# Fitting a minibinder to a clostridial PH domain-containing protein

The surface we have in view is a stretch of beta strands, where aromatic side chains lie among charged ones, with a bit of helix at its edge. It belongs to a PH domain-containing protein from Clostridia, and a 94-residue minibinder covered it, mainly with its third helix.

The target sequence, possibly one domain of the protein: MKIWARVRKNNKTTEQDVVEIPQKDASEVEDWHEALCELCSKLNLSRPVILDKHVNELLRFSHTVFRPDDFMEQVTFDRLEVELF

The starting binder: SAAALAILLSLLERLSGLVAQDIEDPEGERRVMGEINEELKAALARLAALGLSEAEQYEEKEPLFAARREAKYAVRRKVRRAKRRRGEPSDDDN

A model of the two together, with the target as the first chain:
Amino acid sequence: MKIWARVRKNNKTTEQDVVEIPQKDASEVEDWHEALCELCSKLNLSRPVILDKHVNELLRFSHTVFRPDDFMEQVTFDRLEVELF
Amino acid sequence: SAAALAILLSLLERLSGLVAQDIEDPEGERRVMGEINEELKAALARLAALGLSEAEQYEEKEPLFAARREAKYAVRRKVRRAKRRRGEPSDDDN
């Protein structure tokens, strides 16, 4: 399965990347912090706090959004968008 | 590009057909969600075959993923509506 992440600011994508993970779908992922680790490293970001709502959105819609309040450190972007495919 | 637009319009038409089905139960929901995913994969494969630059490919992917999201939301709304018609409790907040 592939994970596409986009950093959005002022309705523009400022950075983006794709990684592939061995799981076939979202239901096979046991630890989303681990699954997003490589993407966050490649984007030079700390990983966000991952809540049940984010996991449910990934499972149900193959998509979630992390906002500045989801990060432990202050961030300068508007959101991190995550898409599964 | 005209080719990328044709891919998007074809995807929208196919997803509209999937969403139009009579989807009332969890088994039907799961099946149609899977079919929606397969249609996106097919559309991405067609987009990749166009030989666009890396930047152009990222720009042309956005509406394809948006179409998938909207189709999945529409399927979820239909299932919630069917549950209400049957008098079943609905805790289907995202």

Every structure and binding effect here was inferred by computation, and none was observed. Each mutant was made from, and compared with, the best design so far, which I'll call the parent sequence.

## 1. K61M

Let's begin on helix 3, where binder Lys61 rested against target Trp4. The K61M mutant was predicted to bind far more tightly, and it became the parent sequence. Met61 only grazed target Phe85, but the binder shifted, bringing its Leu40 and Lys41 onto Phe85 and its Glu54 onto target Lys2. Removing a charge beside these aromatic rings probably allowed a better fit.

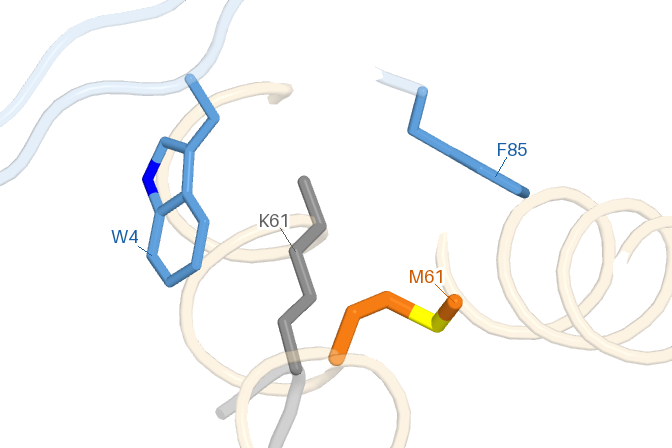
K61M near target Trp4 and Phe85, with the old side chain in gray, the new one in orange and target residues in blue. Only one of the repeated predictions is pictured each time, with dashes for its possible hydrogen bonds; a bond that most other predictions lack is treated as absent in the text.

## 2. M61V

At the same position, M61V replaced the methionine that brushed target Phe85. This swap was expected to weaken the complex greatly, so Met61 stayed. Valine lay against target Trp4, while binder Leu40, Lys41 and Glu54 lost their new contacts. Being nonpolar was apparently not enough, and a short, branched side chain may fit poorly here.

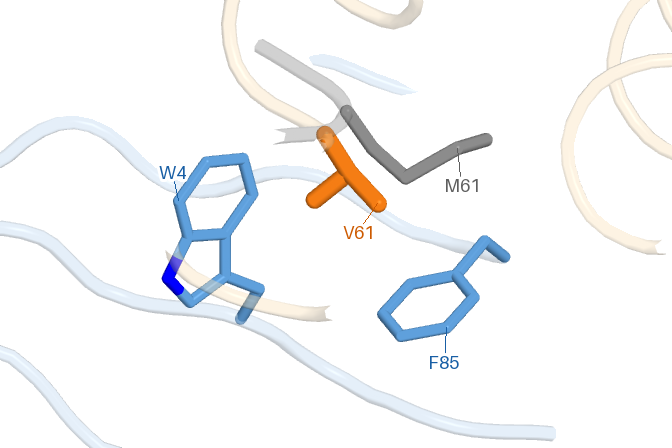
M61V beside target Trp4 and Phe85.

## 3. A55K

Binder Ala55, on helix 3, just reached target Gln16 and Val18. Compared with the parent sequence, the A55K mutant showed about the same predicted affinity and was set aside. The lysine leaned on target Asp17 without forming a salt bridge, which seemingly added little.

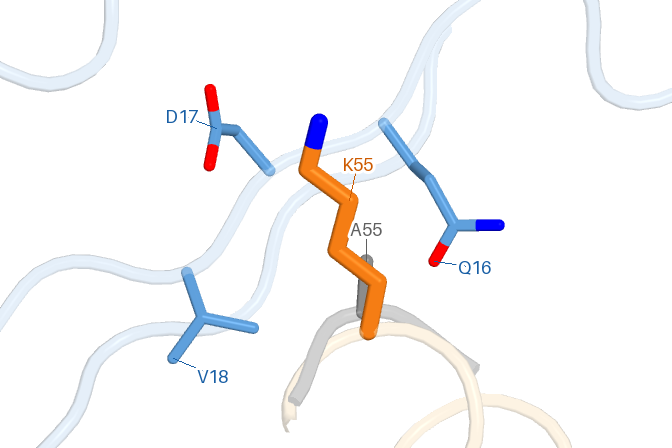
A55K with target Gln16, Asp17 and Val18.

## 4. R68F

Farther along helix 3, binder Arg68 formed a salt bridge with target Glu83 and a hydrogen bond to the backbone of target Leu84. With R68F, predicted binding was far looser, and the arginine stayed. The mutant could not be placed reliably on the target, plausibly because a phenyl ring can supply neither polar interaction.

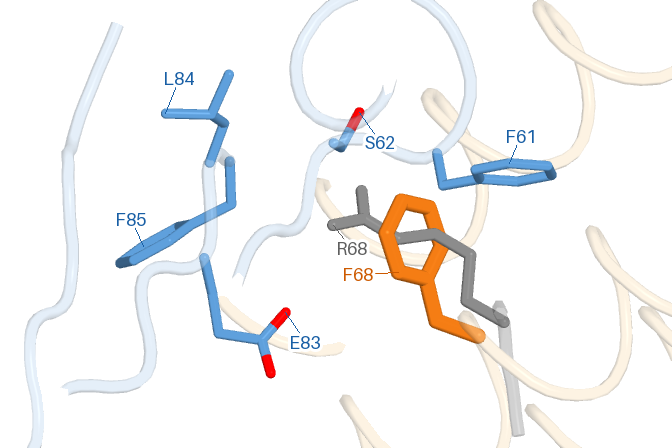
R68F with target Phe61, Ser62, Glu83, Leu84 and Phe85.

## 5. R69V

Next door, binder Arg69 also paired with target Glu83, and it lay against target His63 and hydrogen-bonded to it. R69V was expected to weaken the complex severely and was dropped. Again, no trustworthy arrangement emerged. Valine presumably lacked both the reach and the charge to hold those partners.

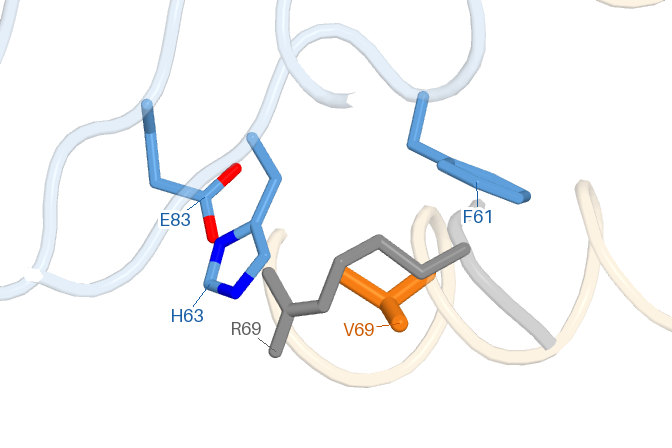
R69V with target Phe61, His63 and Glu83.

## 6. E59D

Binder Glu59, on helix 3, hydrogen-bonded to target Gln16, and E59D shortened it by one carbon. Against the parent sequence, this mutant showed a large loss of predicted affinity, so Glu59 remained. Yet aspartate kept the bond and added a salt bridge to target Arg6. Elsewhere, binder Glu54 left target Lys2, and binder Glu62 paired with target Arg8 but approached the like-charged Glu81. These mixed changes don't readily explain so large a loss.

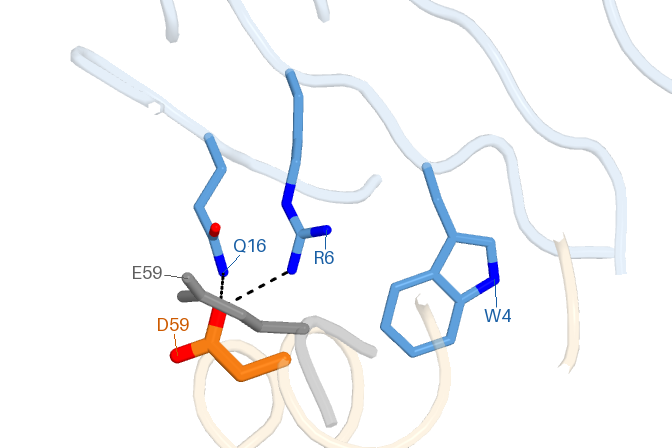
E59D among target Trp4, Arg6 and Gln16.

## 7. Y73M

Binder Tyr73, on helix 3, sat against Phe61 in the target's helix. The Y73M mutant was predicted to bind on par with the parent sequence and was not kept. Methionine found no lasting partner, and several contacts rearranged elsewhere. Either the tyrosine contributed little, or those changes made up for it.

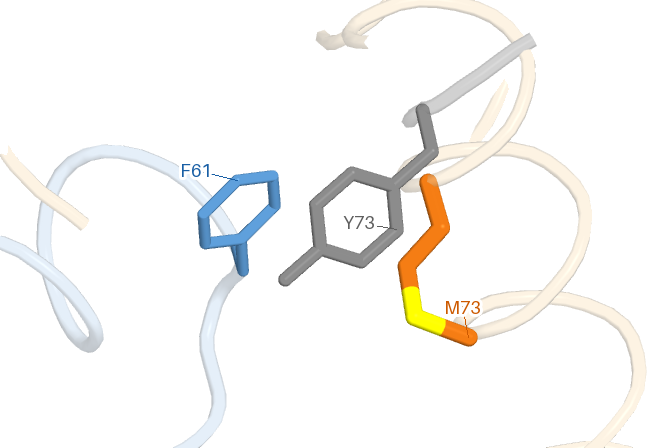
Y73M near target Phe61.

## 8. K72M

Binder Lys72, one residue earlier, also touched target Phe61. K72M was expected to strengthen the complex, and it joined K61M in the parent sequence. Methionine stayed on the ring as the binder shifted: its Met33 reached target Phe61 and its Asn37 hydrogen-bonded to target Ser62, while its Leu40, Lys41 and Glu54 let go. An aromatic face probably suits an uncharged neighbor better.

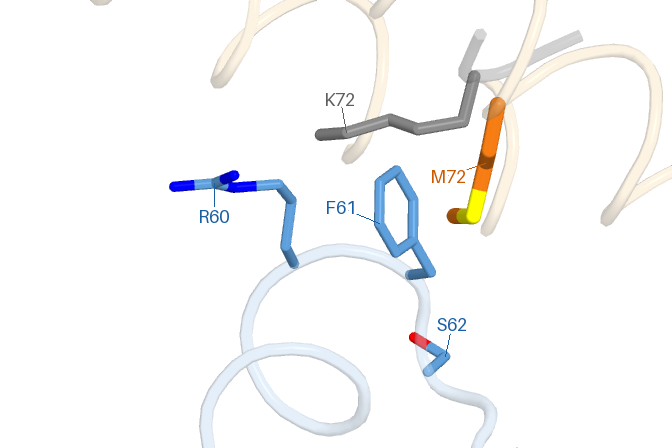
K72M with target Arg60, Phe61 and Ser62.

## 9. M61L

In this new parent sequence, binder Met61 rested on target Trp4. By comparison, the M61L mutant showed a steep drop in predicted affinity and was discarded. Leucine still touched Trp4, but binder Tyr58 and Glu62 came off that ring, and binder Asn37 lost its hydrogen bond. As with valine, branching may have disturbed a fit that flexible methionine allowed.

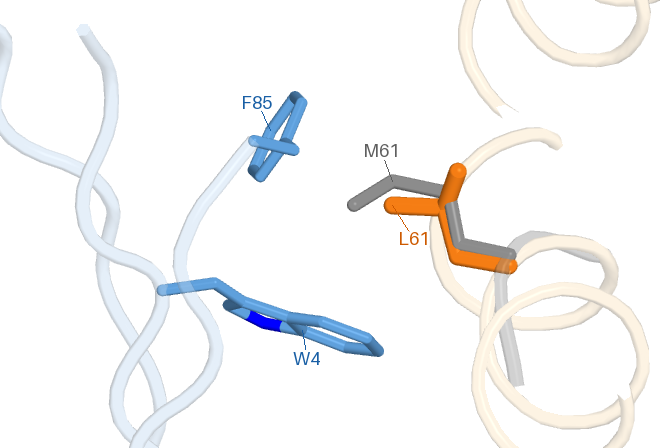
M61L beside target Trp4 and Phe85.

## 10. E62F

Binder Glu62, on helix 3, lay against target Trp4 and Arg6 and formed salt bridges with target Arg6 and Arg8. With E62F, predicted binding was level with the parent sequence, which stood. Phenylalanine touched all three residues, so its packing may have offset the lost charge pairs.

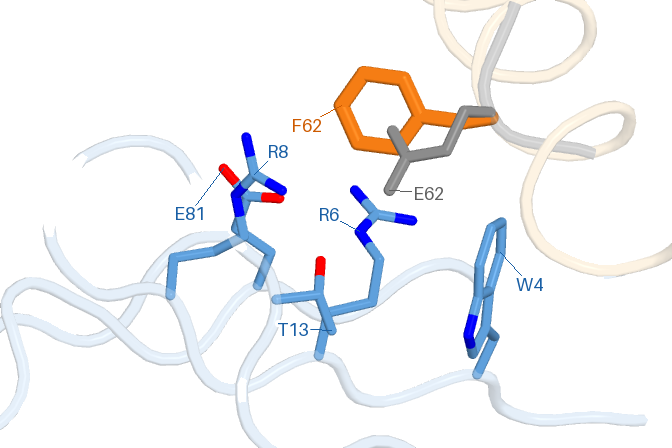
E62F with target residues including Trp4, Arg6 and Arg8.

## 11. E29A

Over on helix 2, binder Glu29 made only glancing contact with target Arg60. E29A was expected to leave the complex about as stable and was not adopted. Alanine had no consistent contact, and binder Arg76 and Asp92 also parted from Arg60. Losing a repulsion and an attraction together may have evened out.

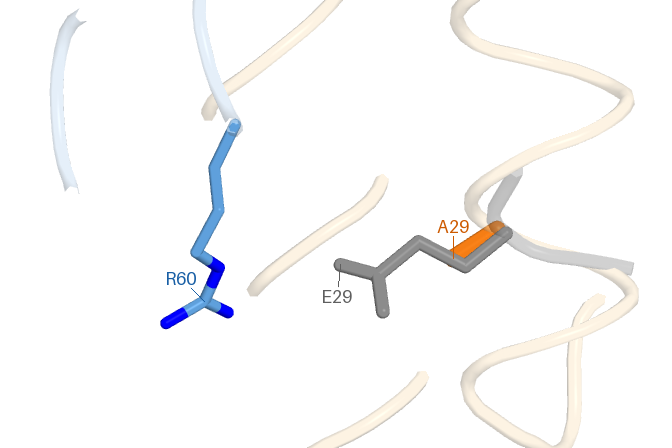
E29A near target Arg60.

## 12. F65R

Back on helix 3, binder Phe65 nestled against target Trp4, Glu83 and Phe85. Relative to the parent sequence, F65R brought a large loss of predicted affinity, so Phe65 stayed. The modelling gave no dependable placement. The likely trouble was a charge pushed between two aromatic side chains, even with a glutamate nearby.

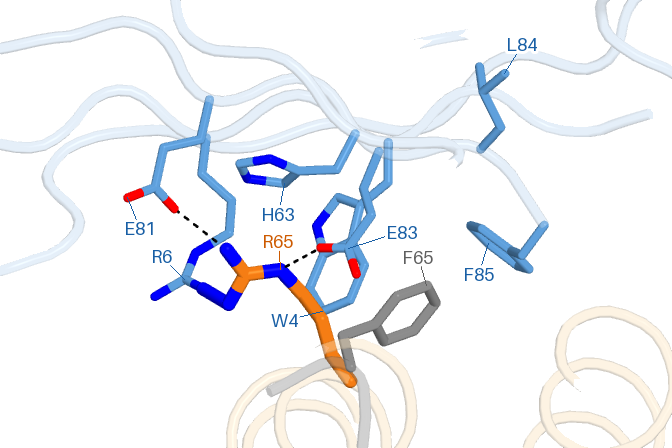
F65R with target residues including Trp4, Glu83 and Phe85.

## 13. D92Y

In the binder's tail loop, Asp92 formed a salt bridge with target Arg60. The D92Y mutant was predicted to bind about as tightly as the parent sequence and went no further. Tyrosine made no stable contact, suggesting that the bridge had been worth little.

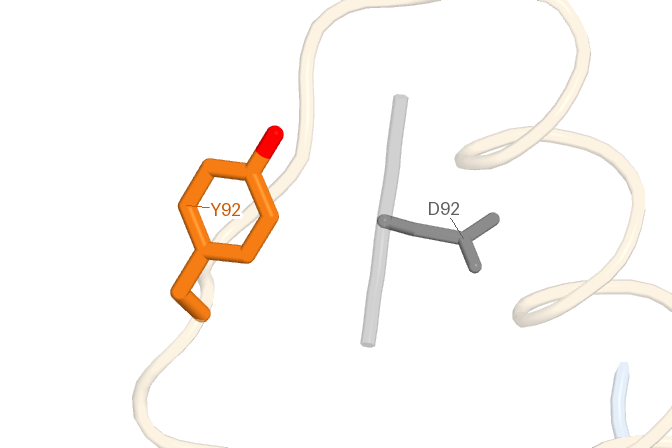
D92Y, with the old binder laid onto the new pose and no target residue close enough to draw.

## 14. S90T

Binder Ser90, in the same loop, had no regular partner on the target. S90T was expected to leave the complex's strength essentially unchanged, and serine stayed. Threonine found no partner either, and the bridge from binder Asp92 to target Arg60 disappeared, again at no apparent cost.

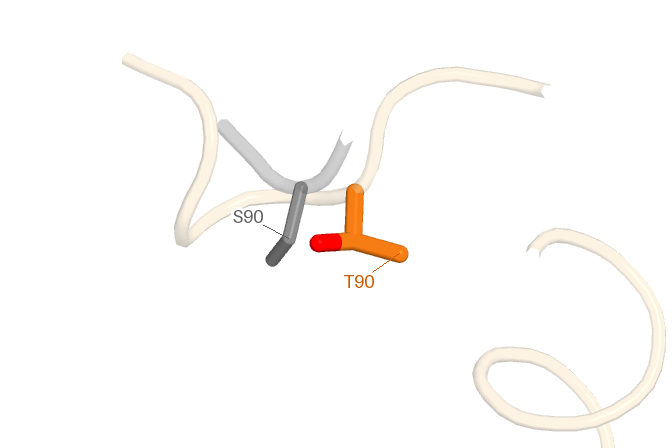
S90T, with no target residue near enough to be shown.

## 15. Y58Q

Binder Tyr58, on helix 3, spread across target Trp4, Gln16 and Val18. Next to the parent sequence, the Y58Q mutant showed lower predicted affinity and was dropped. Glutamine touched Gln16 and hydrogen-bonded to it, but missed the other two. That bond probably could not replace the ring's broad coverage.

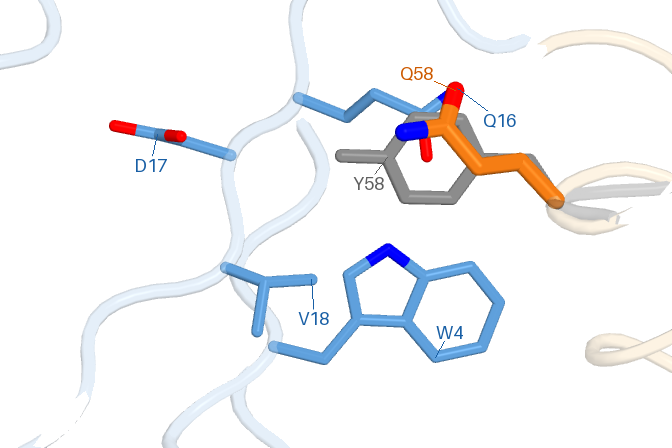
Y58Q with target Trp4, Gln16, Asp17 and Val18.

## 16. F65H

F65H brings us back to binder Phe65 and its target partners Trp4, Glu83 and Phe85. Predicted binding was looser, though the loss was smaller than with arginine, and phenylalanine remained. Histidine kept all three contacts. A ring seemingly preserved the fit, but a smaller, more polar one served this site less well.

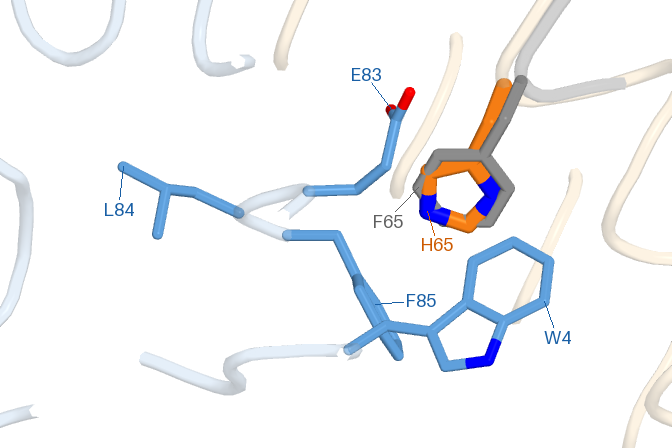
F65H with target Trp4, Glu83, Leu84 and Phe85.

## 17. D92H

D92H replaced the binder's loop aspartate, the one paired with target Arg60. The swap was expected to make little difference to the complex and was not retained. Like tyrosine, histidine had no persistent contact, which again suggested that this bridge was dispensable.

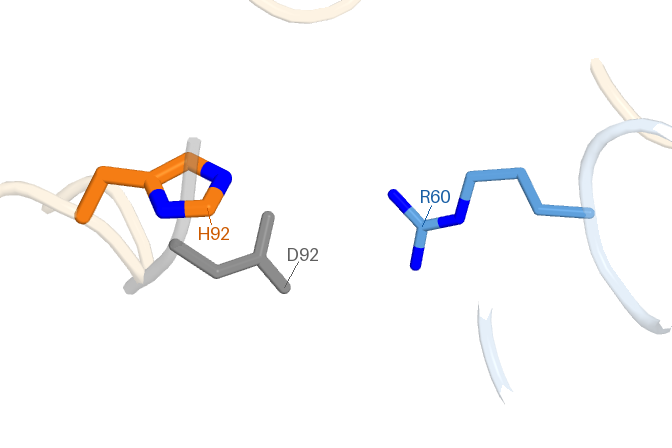
D92H and target Arg60.

## 18. R76A

Binder Arg76, on helix 3, pressed against target Arg60 and Phe61, putting two positive charges close together. Compared with the parent sequence, R76A gave a gain in predicted affinity and was carried forward. Alanine still touched Phe61, while Arg60 traded its salt bridge with binder Asp92 for one with binder Glu29. Relief of repulsion was the likely reason.

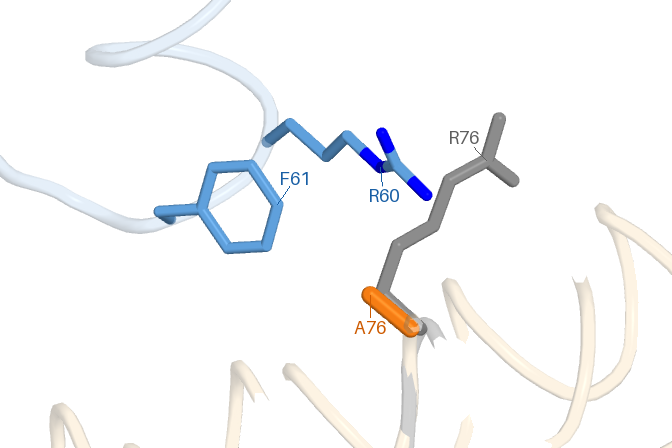
R76A beside target Arg60 and Phe61.

## 19. L44W

On helix 2, binder Leu44 leaned on target Phe85. The L44W mutant was predicted to bind on par with the parent sequence, so leucine stayed. Tryptophan kept that contact and also reached target Lys2, but the extra bulk apparently bought little.

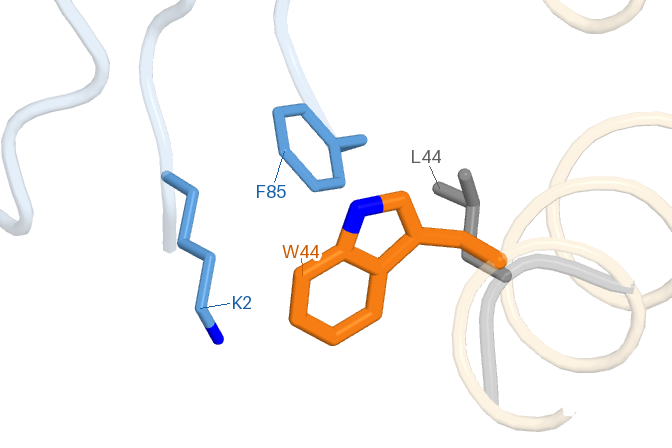
L44W with target Lys2 and Phe85.

## What this target wants from a binder

The best design carried K61M, K72M and R76A. Its interface was modelled with confidence, and its predicted binding was far better than that of the start.

Its sequence: SAAALAILLSLLERLSGLVAQDIEDPEGERRVMGEINEELKAALARLAALGLSEAEQYEEMEPLFAARREAMYAVARKVRRAKRRRGEPSDDDN

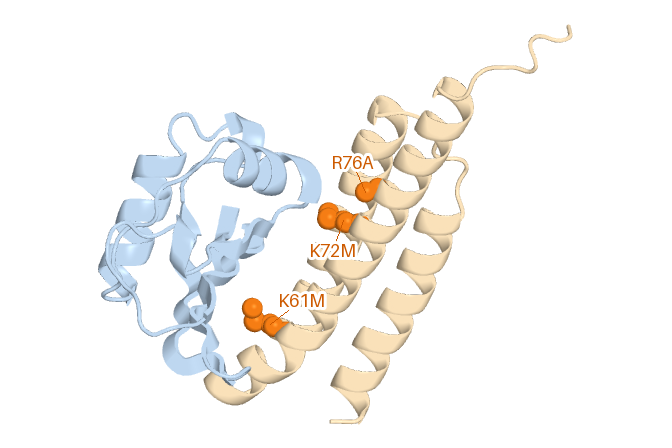
The whole final complex, with the target in pale blue, the binder in pale orange and side chains that differ from the start as orange spheres.

So what should we take away? The predictions favor a helix 3 that covers the target's strands around Trp4 and Phe85, with an aromatic ring at binder position 58, flexible methionine at 61 and phenylalanine at 65. Beside that patch, they favor binder arginines at 68 and 69 to hold target Glu83. Near target Arg60 and Phe61 they prefer uncharged side chains, here methionine at binder position 72 and alanine at 76.

On the binder, the predictions argue against lysine or branched side chains at 61, polar replacements for the rings at 58 and 65, nonpolar ones at 68 and 69, and shortening Glu59. Binder positions 29, 44, 55, 62, 73, 90 and 92 tolerated the swaps tried, a reminder that a contact can come or go with little effect on predicted binding.